The site on the bacterial YwpF-like protein posed a mixed chemical problem: a binder had to cover nonpolar side chains on both helices and strands while accommodating the acidic and basic residues among them. Variants of a 63-residue minibinder were compared against this surface. All structures and changes in binding were computed from modelled interfaces, and none was measured.

Target: MKTFKIVSLSIVKSGERKKIPFIDGLIINKEDGRGTWLIEAYMDSGQAPFFAEAEKNQQELETEVVITYENNDPAPLTTHVRGIKEFGGTVSVLLEGTMRSRRIALAEKVLRDLVQKGYEGEALIEEFKARLNGKSRSTS

Starting binder: QSLREELEDVLREAGYEEYEISADFSGFFPGPPPEGDMRDYRERRKRIGMDKYPPLVTKSWLQ

Co-folded model of the target and the binder:
């Protein structure tokens, strides 16, 4: 399991992005081999009705989080509410879902192709590096 | 340094974030996926001051 701080949380509905204010939050990779992620966010109890309704209706939430640093691109997820715990004036919400990052799917494809072609050890590392440098992460 | 760690470093050099690197390397390497470990979760909660709230993630969520 790998855990990261989140800086922002948003729900996208009908193309309209709603930022969810929160006090503290984490995103967790379960590392379960199924691509499952958890989002735990502590917030004002005024947010509870939205998440309680989503839980009741088993609503799928289009979710965006900014992870670790404010200037990172939003990470898209498809989530649902797994739990809500109220503490009087505050609430914690647990979302569960899958991350939809194309860059990771691309890196995995490249690595799998190279292994199938018989690359091993240092040759694998060098060729993987060469392939990814030609597909560098663009900010444009 | 293991093969996995070297390939992870390649992604870091290519500008991948740690959460992106974490996303899918467990399904590629030989052997079983790492079992869930509450240590990383508890340590991260402590580091950001979130440990003053009861955790929602429990060991039963990992099984």
């Amino acid at each position: 399991m790998k855990t990261f701080k989140i800086v922002s949380l948003s729900i996208v509905k009908s193309g309209e992005r709603k930022k969810i204010p929160f006090i503290d939050g984490l995103i967790i990779n379960k590392e379960d081999g199924r691509g499952t992620w958890l989002i735990e966010a502590y917030m004002d109890s005024g947010q509870a009705p939205f998440f309680a309704e989503a839980e009741k209706n088993q609503q799928e939430l289009e979710t965006e989080v900014v992870i670790t640093y404010e200037n990172n691109d939003p990470a898209p997820l498809t989530t649902h509410v797994r739990g809500i715990k109220e503490f009087g004036g505050t609430v914690s919400v647990l979302l569960e879902g899958t991350m939809r990052s194309r860059r990771i799917a691309l890196a995995e494809k490249v690595l799998r192709d190279l292994v199938q072609k018989g690359y091993e050890g240092e040759a694998l590392i060098e060729e993987f590096k060469a392939r990814l440098n030609g597909k560098s992460r663009s900010t444009s | 340094q293991s093969l996995r760690e070297e390939l992870e470093d390649v992604l870091r050099e290519a500008g991948y974030e740690e959460y992106e690197i974490s996303a899918d390397f467990s399904g590629f390497f030989p052997g079983p996926p790492p079992e869930g470990d509450m240590r990383d979760y508890r340590e991260r909660r402590k580091r950001i001051g979130m440990d003053k709230y009861p955790p929602l993630v429990t060991k039963s969520w990992l099984q």

Each trial was built on and compared with the reference, the best design up to that point. Mutated residues belonged to the binder, and their contact partners to the target.

Trial 1 changed Glu17, which touched target Asn72, to Gln, and Leu56, which lay against Lys85, Ser92, Val93 and Leu94, to Gln. The ranking was essentially unchanged, and neither mutation was kept. Gln17 hydrogen-bonded to Asn72 and Asp73, and Gln56 to Ser92, perhaps only repaying the cost of removing water from these groups.

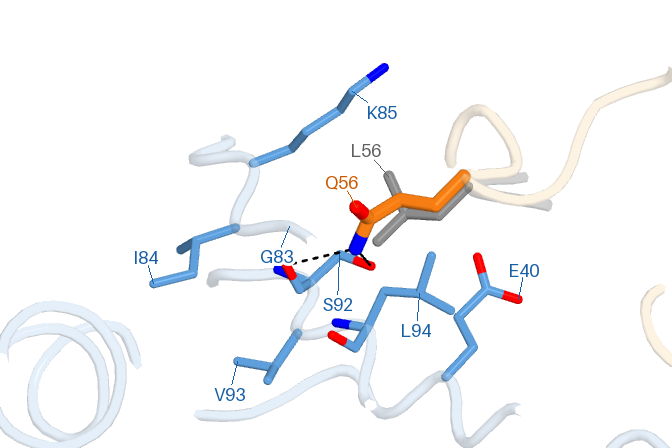
Leu56 to Gln near target Lys85, Ser92 and Leu94, with the old side chain gray, the new one orange and target residues blue. In every panel, a dashed line is a polar contact in that particular model; some don't hold up in repeat predictions, and the text doesn't count them.

Trial 2 combined Ser22 to Leu with Val57 to Leu. Ser22 had hydrogen-bonded to target Asn29 beside Lys2 and Phe4, while Val57 touched Leu38. The variant ranked lower. Its binding geometry could not be modelled reliably, so crowding at position 22 remained a conjecture.

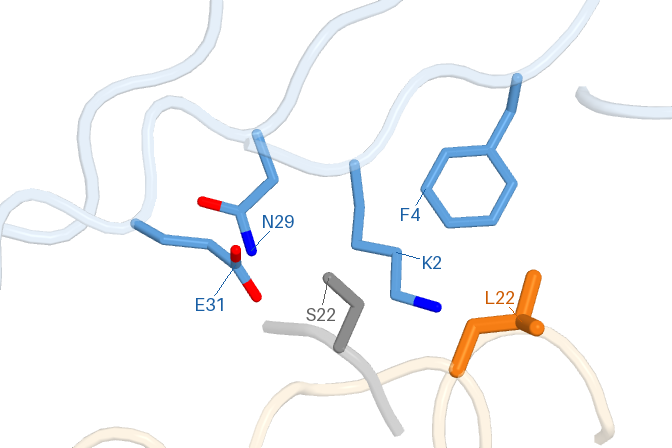
Ser22 to Leu, superimposed on the reference pose, near target Phe4 and Asn29.

In trial 3, Glu13, salt-bridged to target Lys129, became Tyr, and Trp61, resting on Arg82 and Leu94, became Asp. The calculation favored the pair, which entered the reference. Tyr13 found no stable partner, whereas Asp61 retained a backbone hydrogen bond to Lys30 and formed a salt bridge with Arg82, a plausible source of the gain.

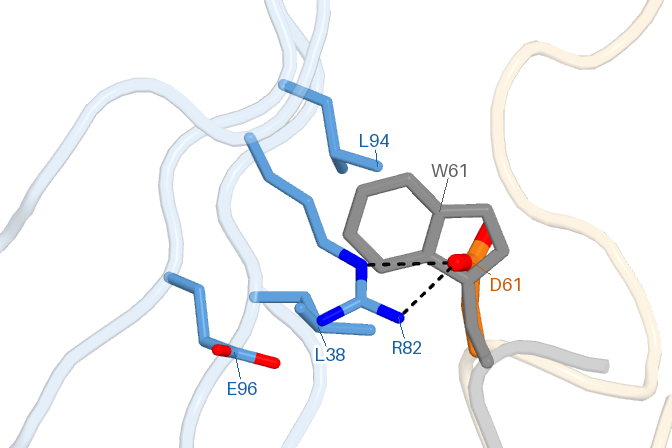
Trp61 to Asp beside target Arg82 and Leu94.

Trial 4 mutated Tyr16, lying on target Arg103 and Ala107, to Leu, and binder Asp24, adjoining Ile104, to Asn. The calculation showed no clear preference, and the reference stood. Leu16 reached only Arg103 and Asn24 still met Ile104, suggesting that neither the ring nor the charge was decisive.

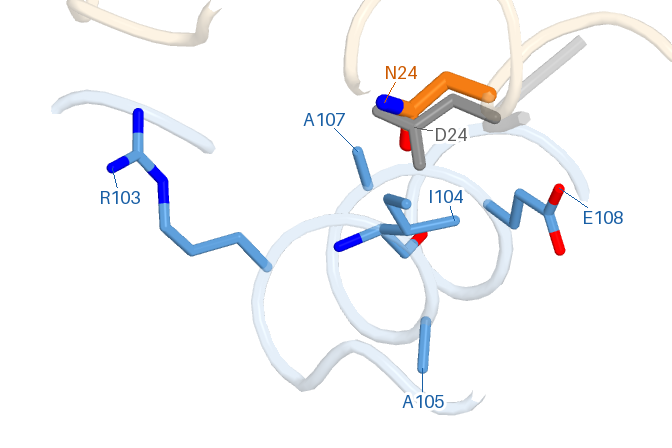
Binder Asp24 to Asn near target Ile104 and Glu108.

Trial 5 paired binder Asp24 to Ile, again beside Ile104, with Arg44 to Met, where arginine had hydrogen-bonded to the target Thr3 backbone. This variant ranked higher and became the reference. Ile24 spanned Ile104, Ala107 and Glu108, while Met44 touched Thr3 without the hydrogen bond. Broader nonpolar coverage of the target helix probably helped, although neither mutation was tested alone.

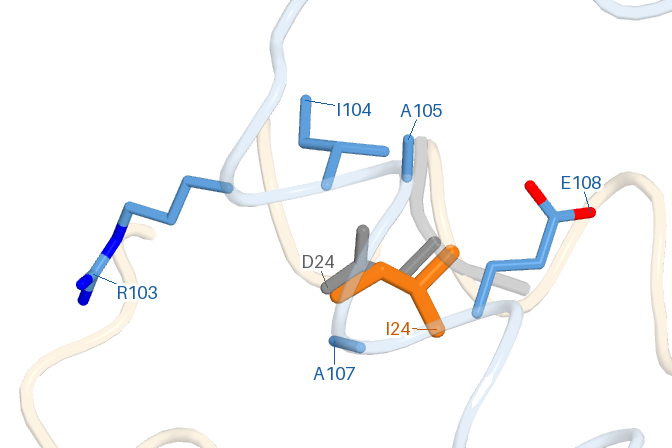
Binder Asp24 to Ile against target Ile104, Ala107 and Glu108.

Trial 6 changed only Asp37, which grazed target Met1, to Lys. The result was expected to be a stronger binder and was carried forward. Lys37 hydrogen-bonded to the backbone of Lys30 and Glu31. Its long, positively charged side chain likely suited a loop offering carbonyl oxygens and acidic residues.

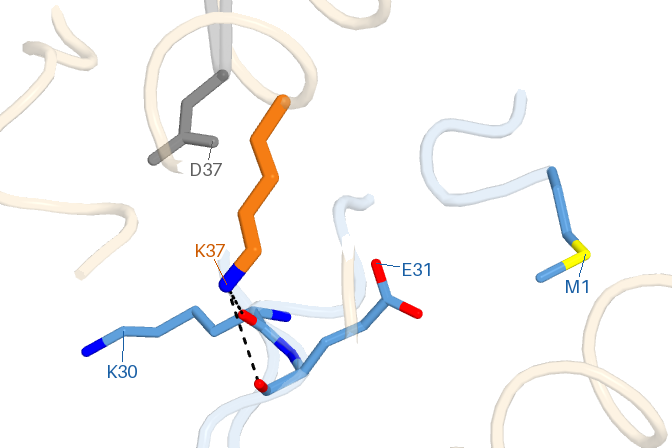
Asp37 to Lys near target Met1, Lys30 and Glu31.

In trial 7, Met44, on target Thr3, reverted to Arg, and Asp61, paired with Arg82, became Phe. The combination was disfavored by the calculation. Arg44 regained its hydrogen bond and Phe61 lay against Arg82 and Leu94, but these contacts apparently did not make up for the lost salt bridge.

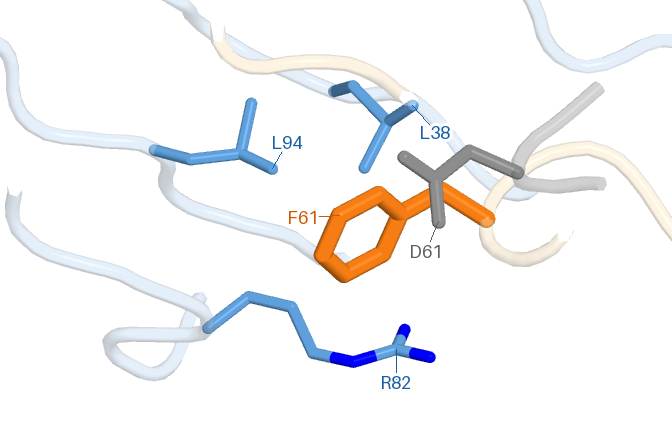
Asp61 to Phe beside target Leu38, Arg82 and Leu94.

Trial 8 changed Met50, which covered target Asp24, Gly25, Leu26 and Glu40, to Ser, and the Arg82 partner Asp61 to Trp. The variant ranked far lower. Ser50 reached only target Asp24, which lost its hydrogen bond to binder Tyr53. Trp61 made broad contact but no salt bridge. Uncovering the strand surface probably compounded the loss of that charge pair.

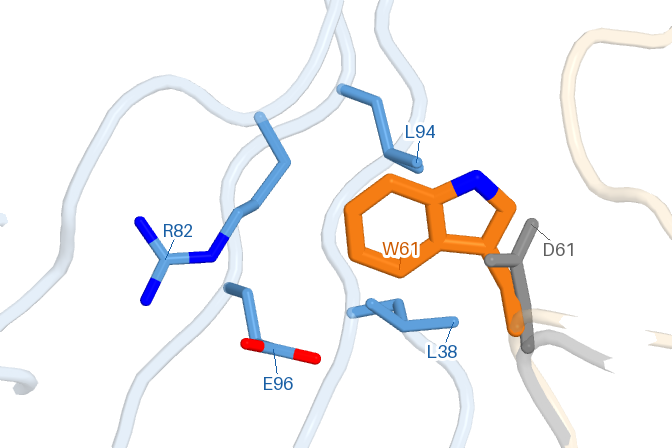
Asp61 to Trp among target Leu38, Arg82, Leu94 and Glu96.

Trial 9 combined Leu11 to Glu with Glu17 to Pro. Leu11 had nestled against target Phe128 and Leu132, and Glu17 against Asn72. A weaker binder was predicted. Glu11 made no persistent contact and Pro17 only brushed Asn72. Placing a charge at a nonpolar patch was the likelier cause, though proline may also have strained the loop.

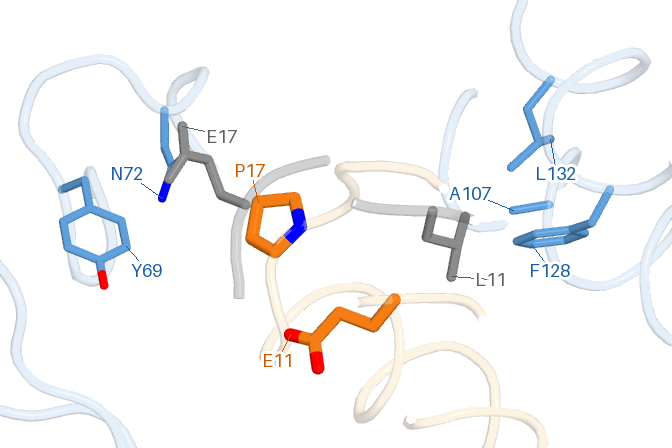
Leu11 to Glu and Glu17 to Pro, with target Phe128, Leu132 and Asn72.

In trial 10, Asp40, hydrogen-bonded to target Lys2 and Thr3, became Glu, and Ile48, touching Lys5 and Leu26, became Val. The calculation disfavored these mutations. The longer acid lost its hydrogen bonds and approached the like-charged Glu31, while Val48 fell short of Leu26. Side-chain length may therefore have mattered at either position.

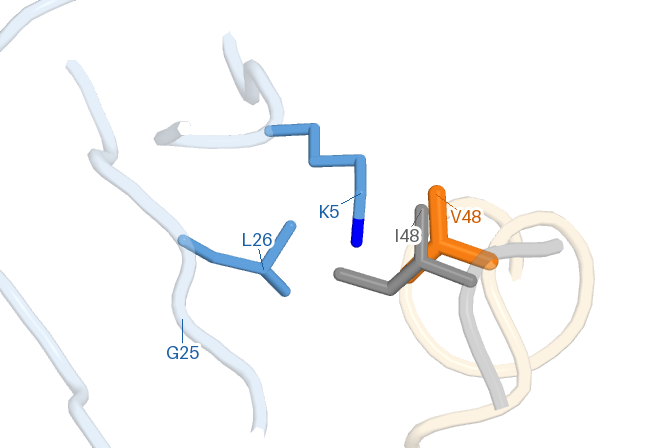
Ile48 to Val near target Lys5 and Leu26.

Trial 11 mutated Pro55, in marginal contact with target Glu40, to Asp, and Val57, seated on Ile28, Leu38 and Leu94, to Asn. This design was expected to be a much weaker binder. Asp55 had no lasting partner, Asn57 left the nonpolar patch, and binder Leu56 lost its backbone hydrogen bond to Glu40. The polar replacements seemed to have unseated the loop.

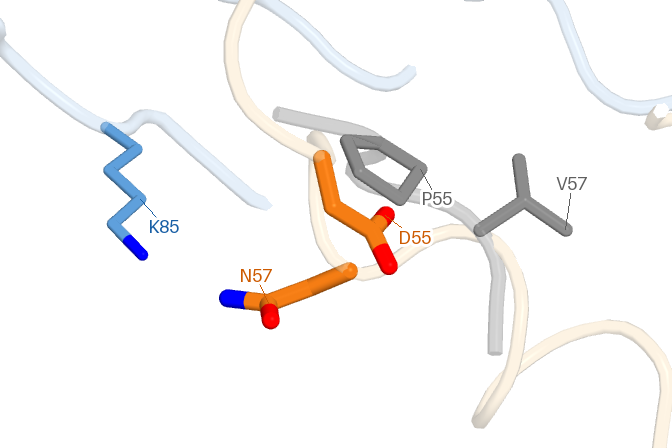
Val57 to Asn and Pro55 to Asp near target Lys85, with the reference superimposed on the new pose.

Trial 12 changed Leu7, against target Leu124, Ile125 and Phe128, to Ile, and Lys37, bonded to Lys30 and Glu31, to Asn. It ranked below the reference. Ile7 exchanged Ile125 for Leu111, while Asn37 lost hold of the target, presumably being too short to reach the loop backbone.

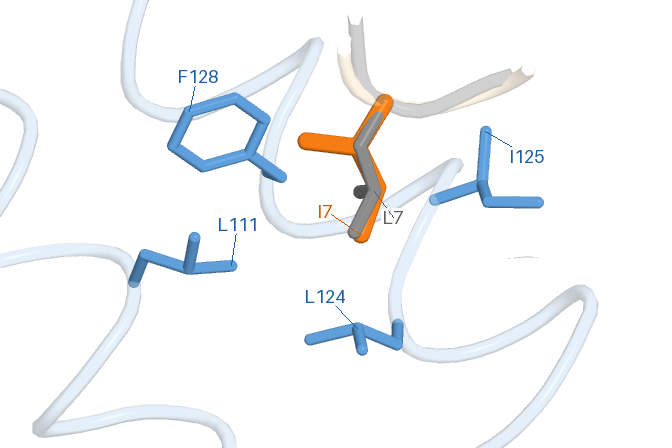
Leu7 to Ile among target Leu111, Leu124, Ile125 and Phe128.

In trial 13, Phe25, resting on target Leu111, became Leu, and Gly36, which had no regular partner, became Glu. The pair was favored by the calculation and joined the reference. Leu25 scarcely reached Leu111 and Glu36 remained unengaged, so their own contacts did not explain the gain. Elsewhere, binder Arg4 formed a salt bridge with target Glu31, which may have contributed.

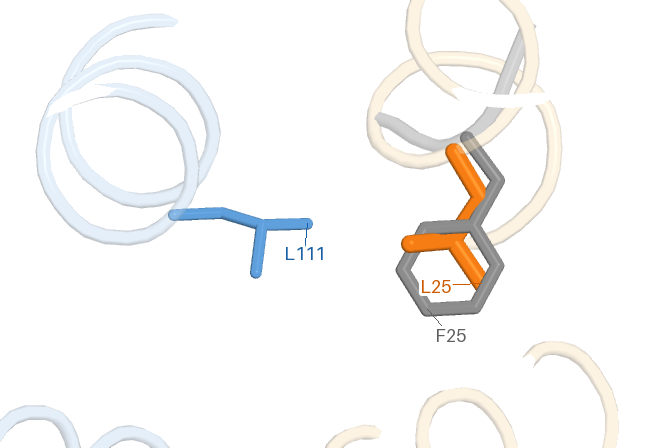
Phe25 to Leu beside target Leu111.

Trial 14 paired Ile24 to Arg with Met50 to Gln. The old residues had covered the target helix around Ile104 and the strands around Leu26, respectively. The calculation strongly disfavored the variant. Arg24 hydrogen-bonded to the Ile104 backbone but lost Glu108, and Gln50 bonded to Gly25 and Glu40. Burying polar groups probably cost more than these bonds returned.

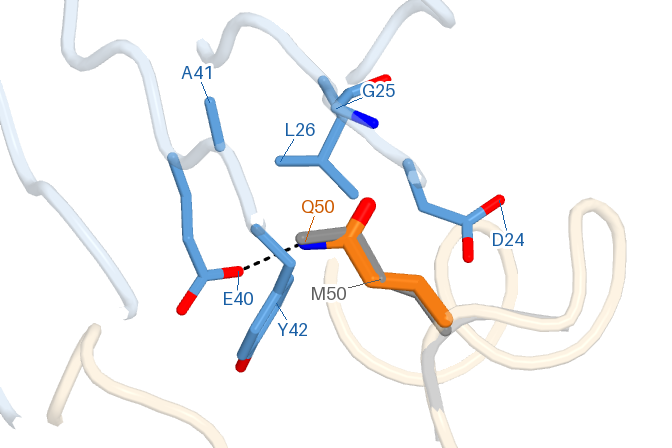
Met50 to Gln near target Gly25, Leu26, Glu40 and Tyr42.

Trial 15 changed Ala23, on target Ile104, to Ser, and Gly49, just within reach of target Asp24, to Asn. The variant ranked about level with the reference, which was retained. Ser23 added contact with Trp37 and Asn49 stayed peripheral, consistent with both positions tolerating modest changes.

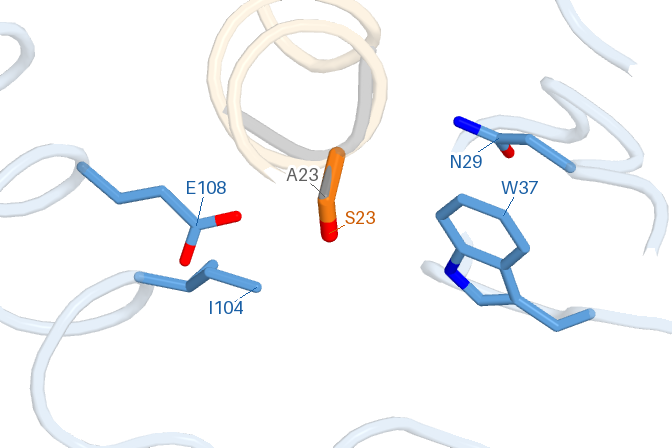
Ala23 to Ser near target Trp37 and Ile104.

In trial 16, Tyr16, against target Arg103 and Ala107, became Phe, and Glu17, against Asn72, became Asn. Predicted binding was little changed, and neither mutation was adopted. Phe16 preserved the ring's contacts while Asn17 merely skimmed Asn72, implying that the hydroxyl and the acid contributed little.

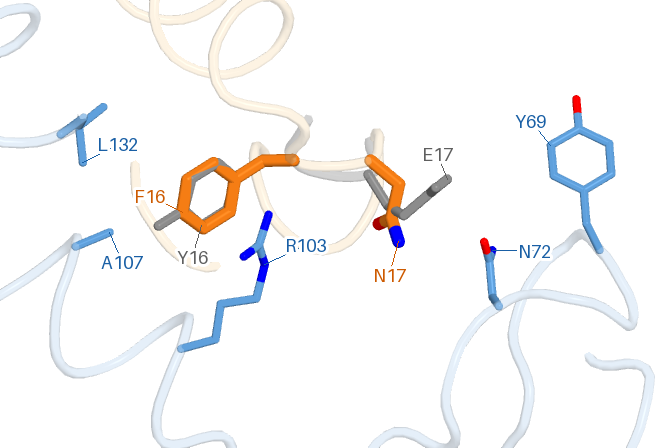
Tyr16 to Phe and Glu17 to Asn, with target Arg103, Ala107 and Asn72.

Trial 17 mutated Tyr19, set among target Phe4, Ile67, Ala75 and Met99, to Phe, and Lys37, bonded to Lys30 and Glu31, to Glu. The variant ranked lower. Phe19 kept the same neighbors, whereas Glu37 traded the backbone bonds for a salt bridge with Lys2. That exchange was the likelier cause, given the earlier preference for Lys over Asp there.

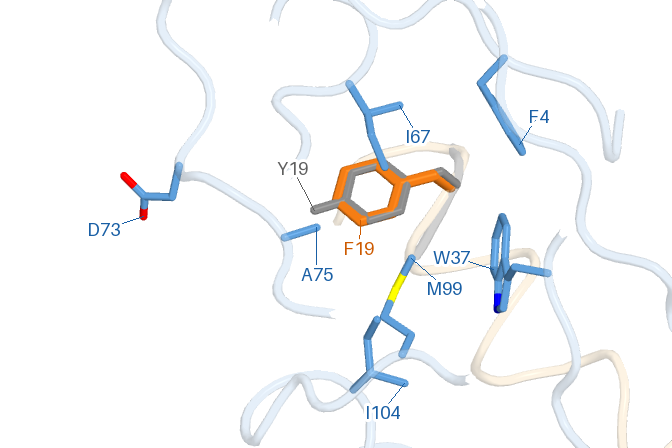
Tyr19 to Phe among target Phe4, Ile67, Ala75 and Met99.

The best design came from trial 13 and ranked far higher than the start. It carried Glu13 to Tyr, Asp24 to Ile, Phe25 to Leu, Gly36 to Glu, Asp37 to Lys, Arg44 to Met and Trp61 to Asp, and its interface was predicted with confidence.

Final binder: QSLREELEDVLRYAGYEEYEISAILSGFFPGPPPEEKMRDYREMRKRIGMDKYPPLVTKSDLQ

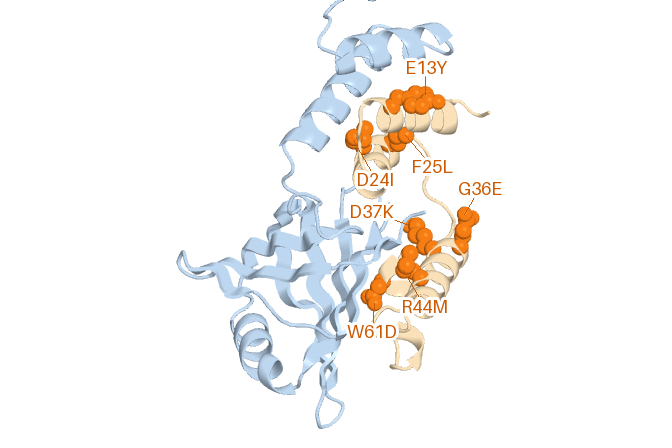
The final complex, with the target pale blue, the binder pale orange and side chains differing from the start as orange spheres.

Overall, the predictions favored nonpolar binder side chains on both target surfaces: Leu7, Leu11 and Ile24 on the helices, and Ile48, Met50 and Val57 on the strands, with an aromatic ring retained at position 19. They also favored well-placed polar groups, namely binder Lys37 at the backbone of target Lys30 and Glu31, Asp61 opposite target Arg82, Asp40 at target Thr3, and a small Ser22 beside target Asn29. Only the benefit of Lys37 was isolated, the rest being inferred from paired mutations. Binder positions 16, 17, 23, 49 and 56 tolerated some variation. The calculation disfavored variants with polar residues at 11, 50 or 57, Arg at 24, an acid or Asn at 37, or an aromatic ring at 61, even when new hydrogen bonds appeared.